The starting design is a 92-residue helical minibinder that lies against large ribosomal subunit protein bL25 from Thermosynechococcus vestitus, mostly by way of its third helix. All structures and binding outcomes here are computational predictions, and none has been measured.

Target sequence: MSRSLAIEGQLRPADAKPNALRRNGKIPAVLYGPTIESSISLVVDTRAAELLVRDARPQKTPIQLSIPDLPWQGTVVLQEVQAHPAKDTLYHLSFLAKAEN

Starting binder sequence: HKSLEELEAEAALIGILKEIPRQLEEIRGLSREEGEKMMDELGARVKAVISKVPPSNPLAKYVKSLHQAYKAALKDHFEDLEEWMKELRLNQ

Predicted complex (target, then binder):
């Protein structure tokens, strides 16, 4: 039986600067993959992202990503996690969409 | 049935996918000018190869969307790095 982590993302506002997003409790993220026509720029809630990174193994753990704005949902992995080298805070997440099944 | 040209293009796309993690690590260690130049060169290579397969090809979509995603992430990286360098100077 599969247990999956889940996270919601919203479309990243145009011209949003990464530190302005972080000051407002969001982390910039991106979605790409073989089922994605063009990359999708997102923001995710910082606390949700911290829990996700704590619980997911990078590039392995399946995650259910939903983007209500489009809408879009699908299974992804955390392909890359970028953190501030001195502050150990999350800076950016990259999600890779997996083919269905 | 795929043509020989399409099969060769897919092999090139697989090669690009295998190179990208190391290239991205290297690019993040460069100046903005050098890093953006290398990312643009990768983009030109990607464009040339994906023109040889149908737009719906999943491997082409993967490499195209991956390049777009990394270019956006790199822009954030350099903006963050430049801001961090300014903070270090102010703390002198």

One end of helix 3, with K61, Y62, S65, L66, Q68 and A69, covers the target's Y32, nearby strand residues and the loop from G33 to S39. Further along, binder A73 meets target H92, and the acidic D76, E79 and D80 gather around target P18, near R12 and R22. From helix 1, binder R28 reaches target E80. Every mutation is in the binder, and each mutant is built on and compared with the template, the best design so far.

What does D76T do, given that D76 forms a salt bridge with target R12 and rests on target P18? Predicted affinity decreases sharply, and the binder can no longer be placed reliably. Threonine is neutral and branches close to the backbone, so it probably replaces neither the charge nor the fit of aspartate.

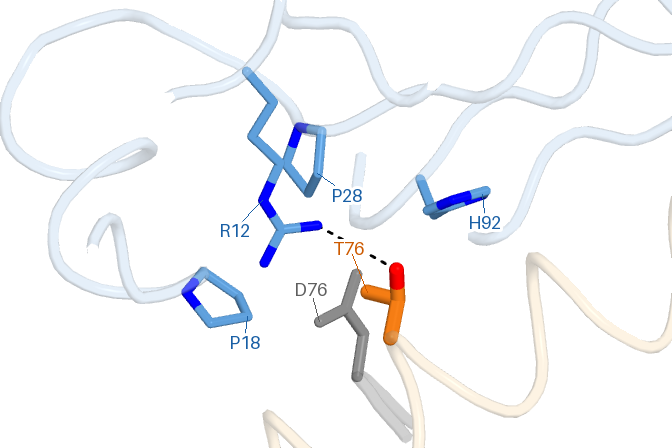
D76T beside target R12, P18, P28 and H92, with the old side chain gray, the new one orange and target residues blue. Throughout, dashed lines are the polar contacts of just the one model drawn; a bond that most other predictions lack is treated as absent in the text.

How does L66Y+E83H fare, where L66 lies against target Y32 and E83 only grazes target N19? The calculation strongly disfavors it and finds no dependable pose. Tyrosine may crowd the target's aromatic ring, though the histidine could share the blame.

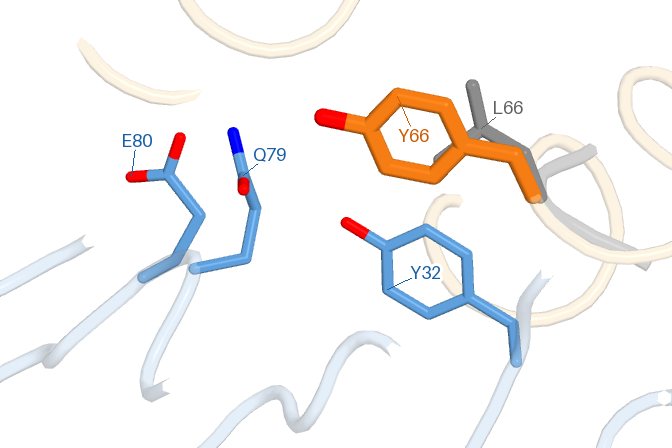
L66Y near target Y32, Q79 and E80.

Binder K61 touches target P34, and binder E79 touches target P18, so what follows from K61I+E79D? Predicted affinity increases slightly, and this mutant becomes the template. Both proline contacts persist, and D79 gains a salt bridge with target K17, although binder K75 now sits near that same positive charge. The new bridge or a nonpolar partner for target P34 could explain the gain.

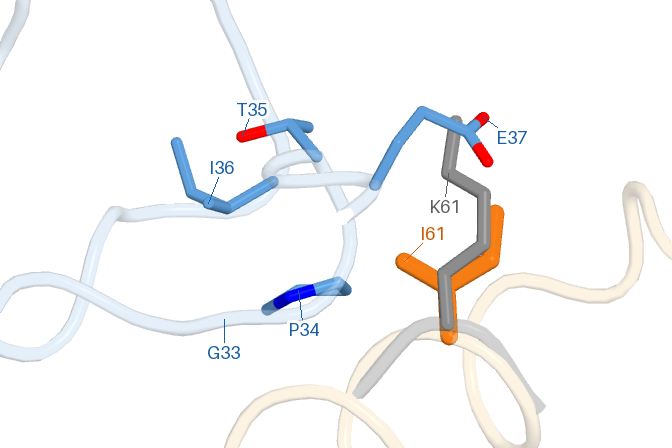
K61I beside the target loop from G33 to E37.

What happens with Q68T+D76Y? In the template, Q68 hydrogen-bonds to target S38 and the backbone of S39, while D76 pairs with target R12. The mutant is predicted to diminish binding greatly, and its placement is uncertain. Loss of the aspartate is a plausible cause, as with D76T, but the two mutations are not separated here.

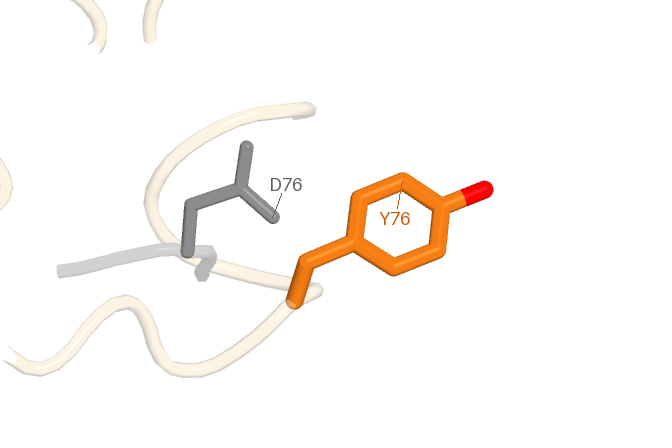
D76Y, with the template superimposed on the mutant's pose.

Binder Y62 lies across target Y32, G33, P34 and L96, and binder S65 touches target Y32 while hydrogen-bonding to the G33 backbone. What is the effect of Y62H+S65T? It is heavily disfavored by the calculation, with no trustworthy pose. The smaller, more polar histidine may cover this patch poorly, and threonine's extra methyl group may add strain.

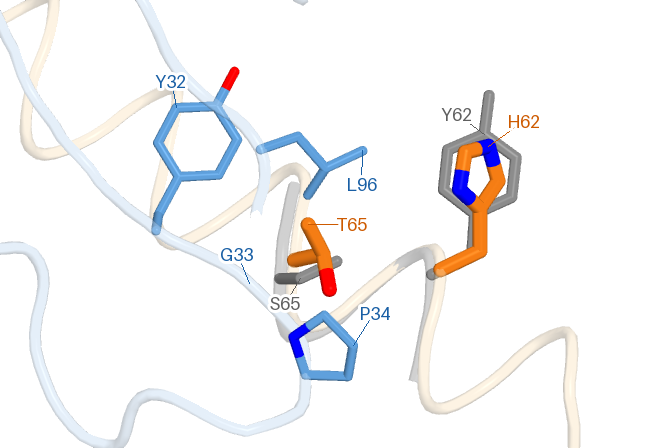
Y62H and S65T with target Y32, G33, P34 and L96.

What comes of R28L, which replaces the arginine paired with target E80? Predicted affinity decreases. Leucine makes no lasting contact with the target, although binder I61 picks up target I36. A shorter, nonpolar side chain seems ill suited to reaching this polar edge.

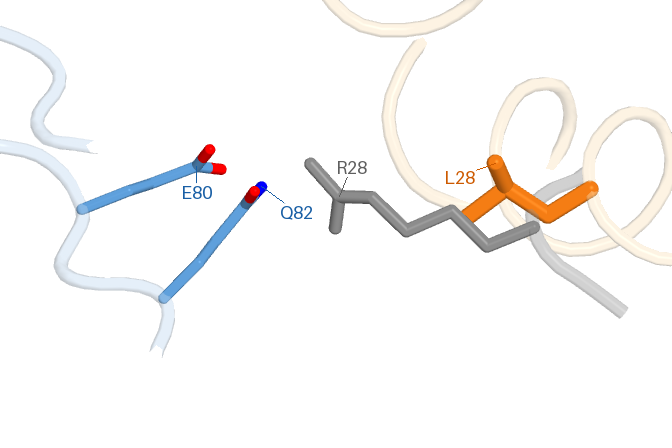
R28L with target E80 and Q82.

How does S65W+A73H compare, with S65 set against target Y32 and G33, and A73 against target H92? Predicted affinity falls steeply, and no reliable arrangement emerges. Tryptophan is probably too large for the serine's place by the loop, while the histidine's part is unknown.

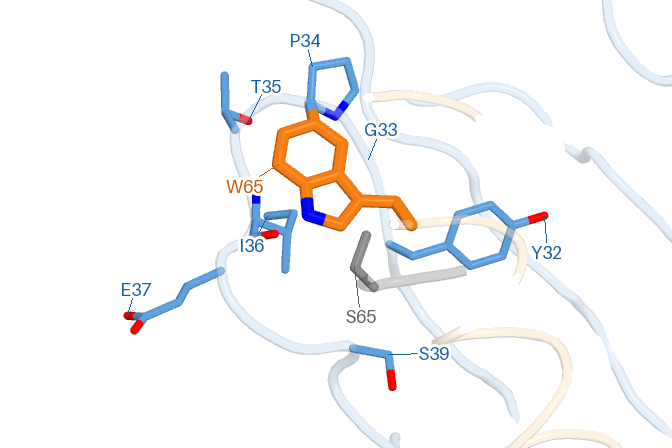
S65W with target Y32 through E37, and S39.

What about L66V+A73S, at the residues that meet target Y32 and H92, respectively? The calculation disfavors it by a wide margin. V66 still touches target Y32, while S73 trades target H92 for a hydrogen bond to Q82. Binder D76 now touches that histidine, but I61, S65 and Q68 lose their packing against target P34, Y32 and S38. Either mutation might have shifted how the helix sits.

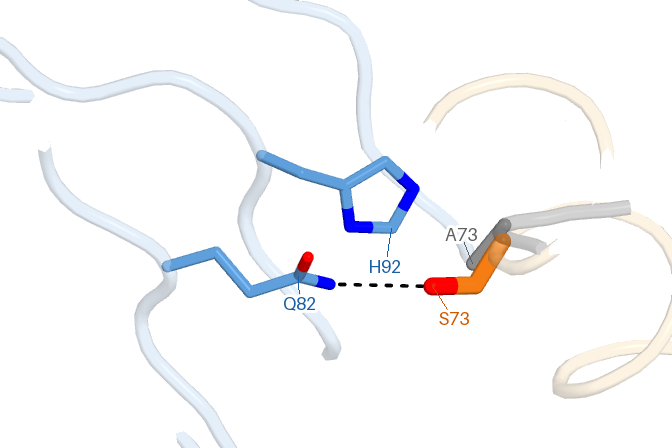
A73S with target Q82 and H92.

And A73I alone, at the same alanine beside target H92? It is predicted to boost binding and is carried forward. I73 keeps the histidine contact, and its larger nonpolar side chain likely fills the space over the target's strands more fully. The gain comes even though binder R28 loses its salt bridge with target E80.

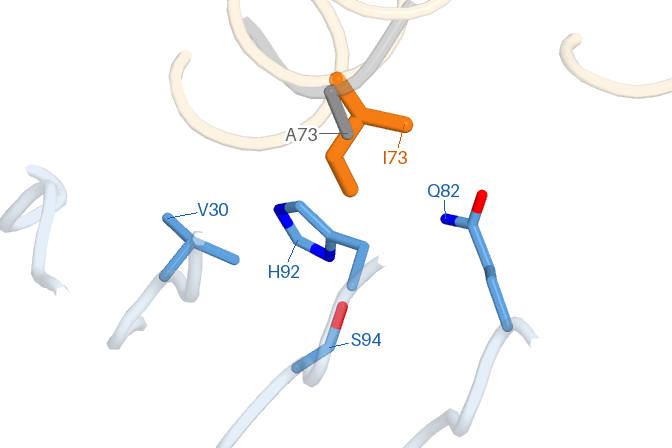
A73I among target V30, Q82, H92 and S94.

Binder R28 now only brushes target Q82, and binder W84 has no consistent target contact, so what does R28K+W84E bring? The calculation slightly favors the pair, which joins the template. K28 hydrogen-bonds to target Q82, while E84 finds no regular partner. The new bond may be the reason, though an indirect effect of E84 cannot be excluded.

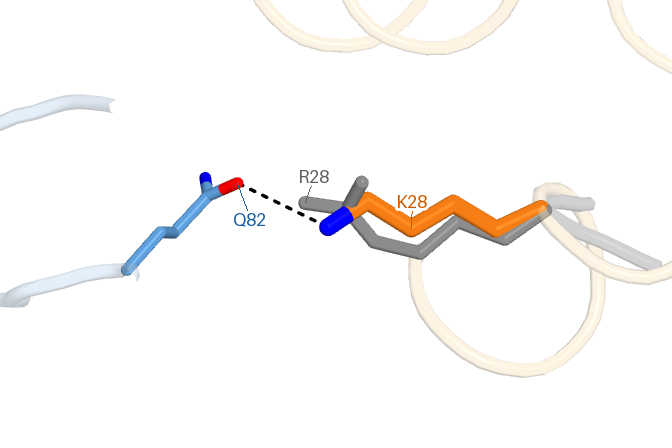
R28K with target Q82.

What results from L66M+E83D, when L66 rests on target Y32 and E83 now touches target N19 and pairs with R23? Predicted affinity is essentially unchanged, and the template stays. M66 keeps its contact, but the shorter D83 loses the bridge and hardly reaches target N19. Binder Y70 exchanges a hydrogen bond with target E80 for contact with Y32. Target K17 loses both its bridge to binder D79 and its closeness to binder K75, changes that may offset each other.

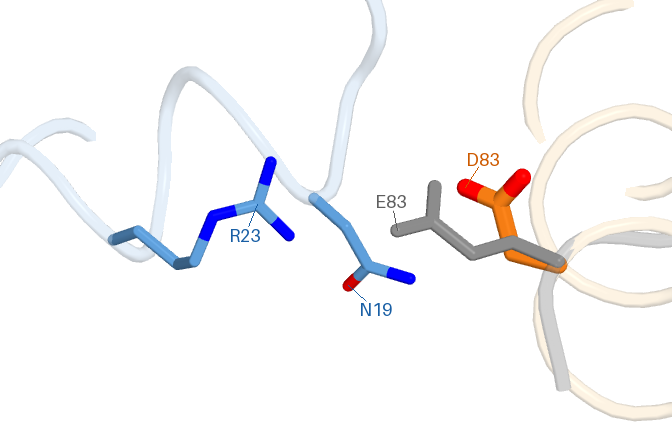
E83D with target N19 and R23.

How does E83D behave by itself, shortening that same partner of target N19 and R23? The calculation again shows no real preference, so the mutation is not kept. The bridges to target R23 and K17 disappear, as do binder Y70's hydrogen bond and K75's like-charge approach. Binder D79 now leans on target K17, and binder E84 bonds to target Y91. Together, these two mutants suggest that the R23 bridge is dispensable and that methionine is tolerated at binder position 66.

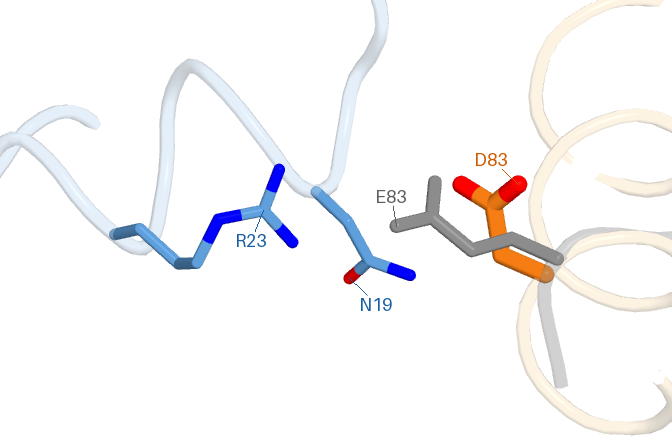
E83D alone, beside target N19 and R23.

What does K28Y+D76M do to a template in which K28 bonds to target Q82 and D76 engages target R12 and P18? It is predicted to diminish binding. Y28 lies against target Y91, and M76 spreads over target P18, P28, Y91 and H92. However, the R12 bridge is gone, and binder D79 releases target K17 and P18. The added nonpolar contact apparently does not repay the lost polar pairings.

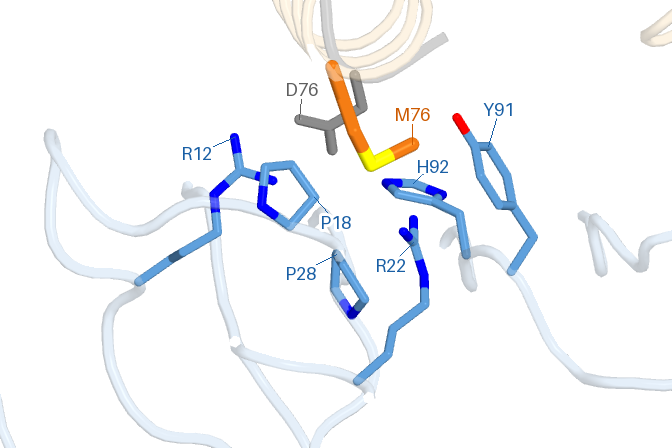
D76M among target R12, P18, R22, P28, Y91 and H92.

Binder A69 sits on target V30 and Y32, and binder D76 pairs with target R12. Where does A69N+D76Q lead? Predicted affinity drops greatly, leaving no credible pose. Glutamine is polar but lacks aspartate's charge, and asparagine may be too large and polar for the alanine's site, so either could be responsible.

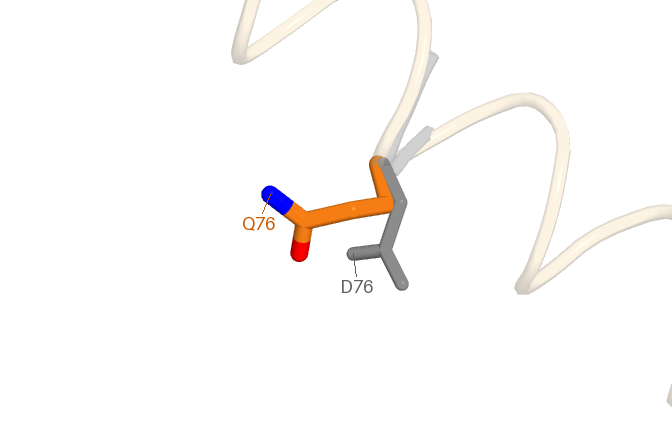
D76Q, with the template overlaid on the mutant's pose.

What is the result of K28Q+S65T, which alters the hydrogen-bond partners of target Q82 and G33? The mutant is disfavored by the calculation. Q28 has no stable contact, whereas T65 keeps the serine's contacts and adds target S38 and S39. Binder K64 and Q68 gain hydrogen bonds to that loop, but Y70 and E83 lose their links to target E80 and R23. The losses may outweigh the extra loop contacts.

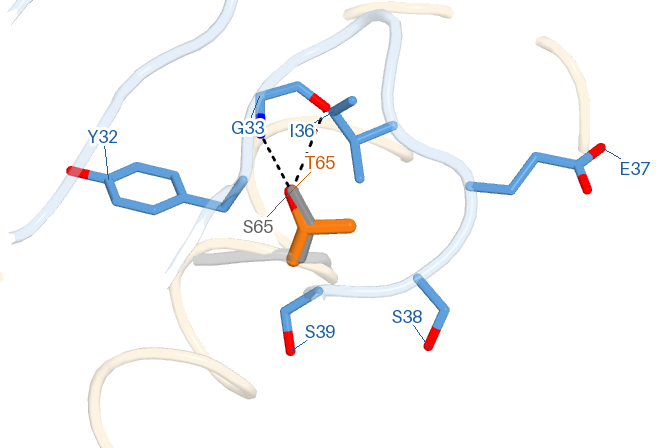
S65T with target Y32, G33 and I36 through S39.

How does S65Y alone fare, in place of the serine that touches target Y32 and bonds to G33? It is predicted to diminish binding severely, and the binder has no convincing placement. This single mutation supports the inference from the tryptophan mutant that an aromatic ring does not fit here.

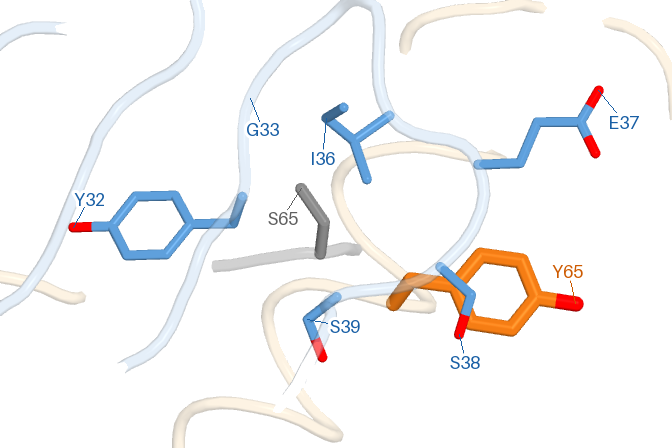
S65Y with target Y32, G33 and I36 through S39.

What of P58V+Q68T, where P58 skims target P34 and Q68 lies on target S38 while bonding to the S39 backbone? Predicted affinity decreases. V58 remains marginal, and T68 keeps the backbone bond and adds one to the side chain of target S39, but gives up S38. Binder S65 gains contacts with target I36 and S38, while binder Y70 loses its bond to target E80. These exchanges do not clearly explain the result.

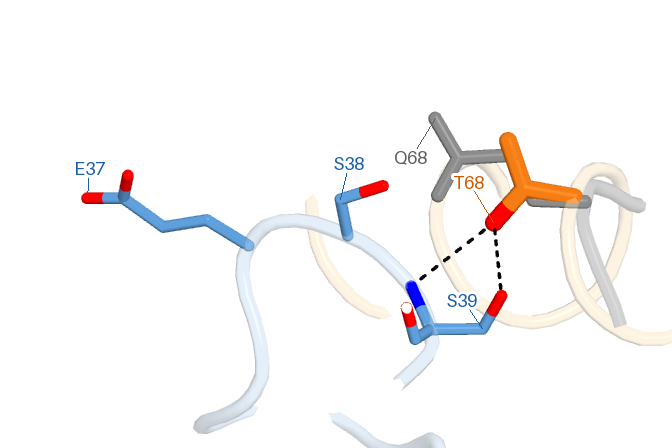
Q68T with target E37, S38 and S39.

The best design overall carries R28K+K61I+A73I+E79D+W84E. The calculation strongly favors it over the start and models its interface with confidence.

Final binder sequence: HKSLEELEAEAALIGILKEIPRQLEEIKGLSREEGEKMMDELGARVKAVISKVPPSNPLAIYVKSLHQAYKAILKDHFDDLEEEMKELRLNQ

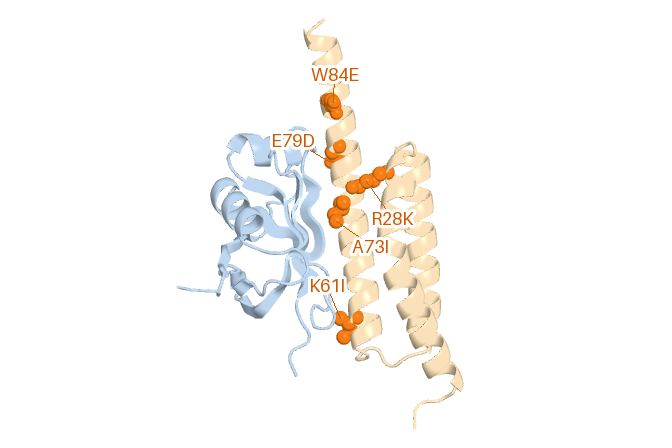
The whole final complex, with the target pale blue, the binder pale orange and side chains that differ from the start as orange spheres.

The predictions favor a helix that fits closely around target Y32 and presents acidic side chains to the basic patch around target P18. On the binder, the clearest preferences are for aspartate at 76, facing target R12, a small serine at 65, beside the G33 backbone, and isoleucine over alanine at 73, against target H92.

Paired mutations give more tentative support to binder Y62, Q68 and A69, to leucine or methionine at 66, and to I61 together with D79. At 28, a long, positively charged side chain appears best suited to target E80 and Q82. Binder D80 bridges to target R22 but is never varied, and position 83 accepts either acidic residue.

The predictions argue against aromatic bulk at 65 and against neutral replacements at 76, since every mutant carrying one is disfavored. Extra hydrogen bonds or nonpolar contacts do not assure higher predicted affinity, especially when they come at the expense of existing ones.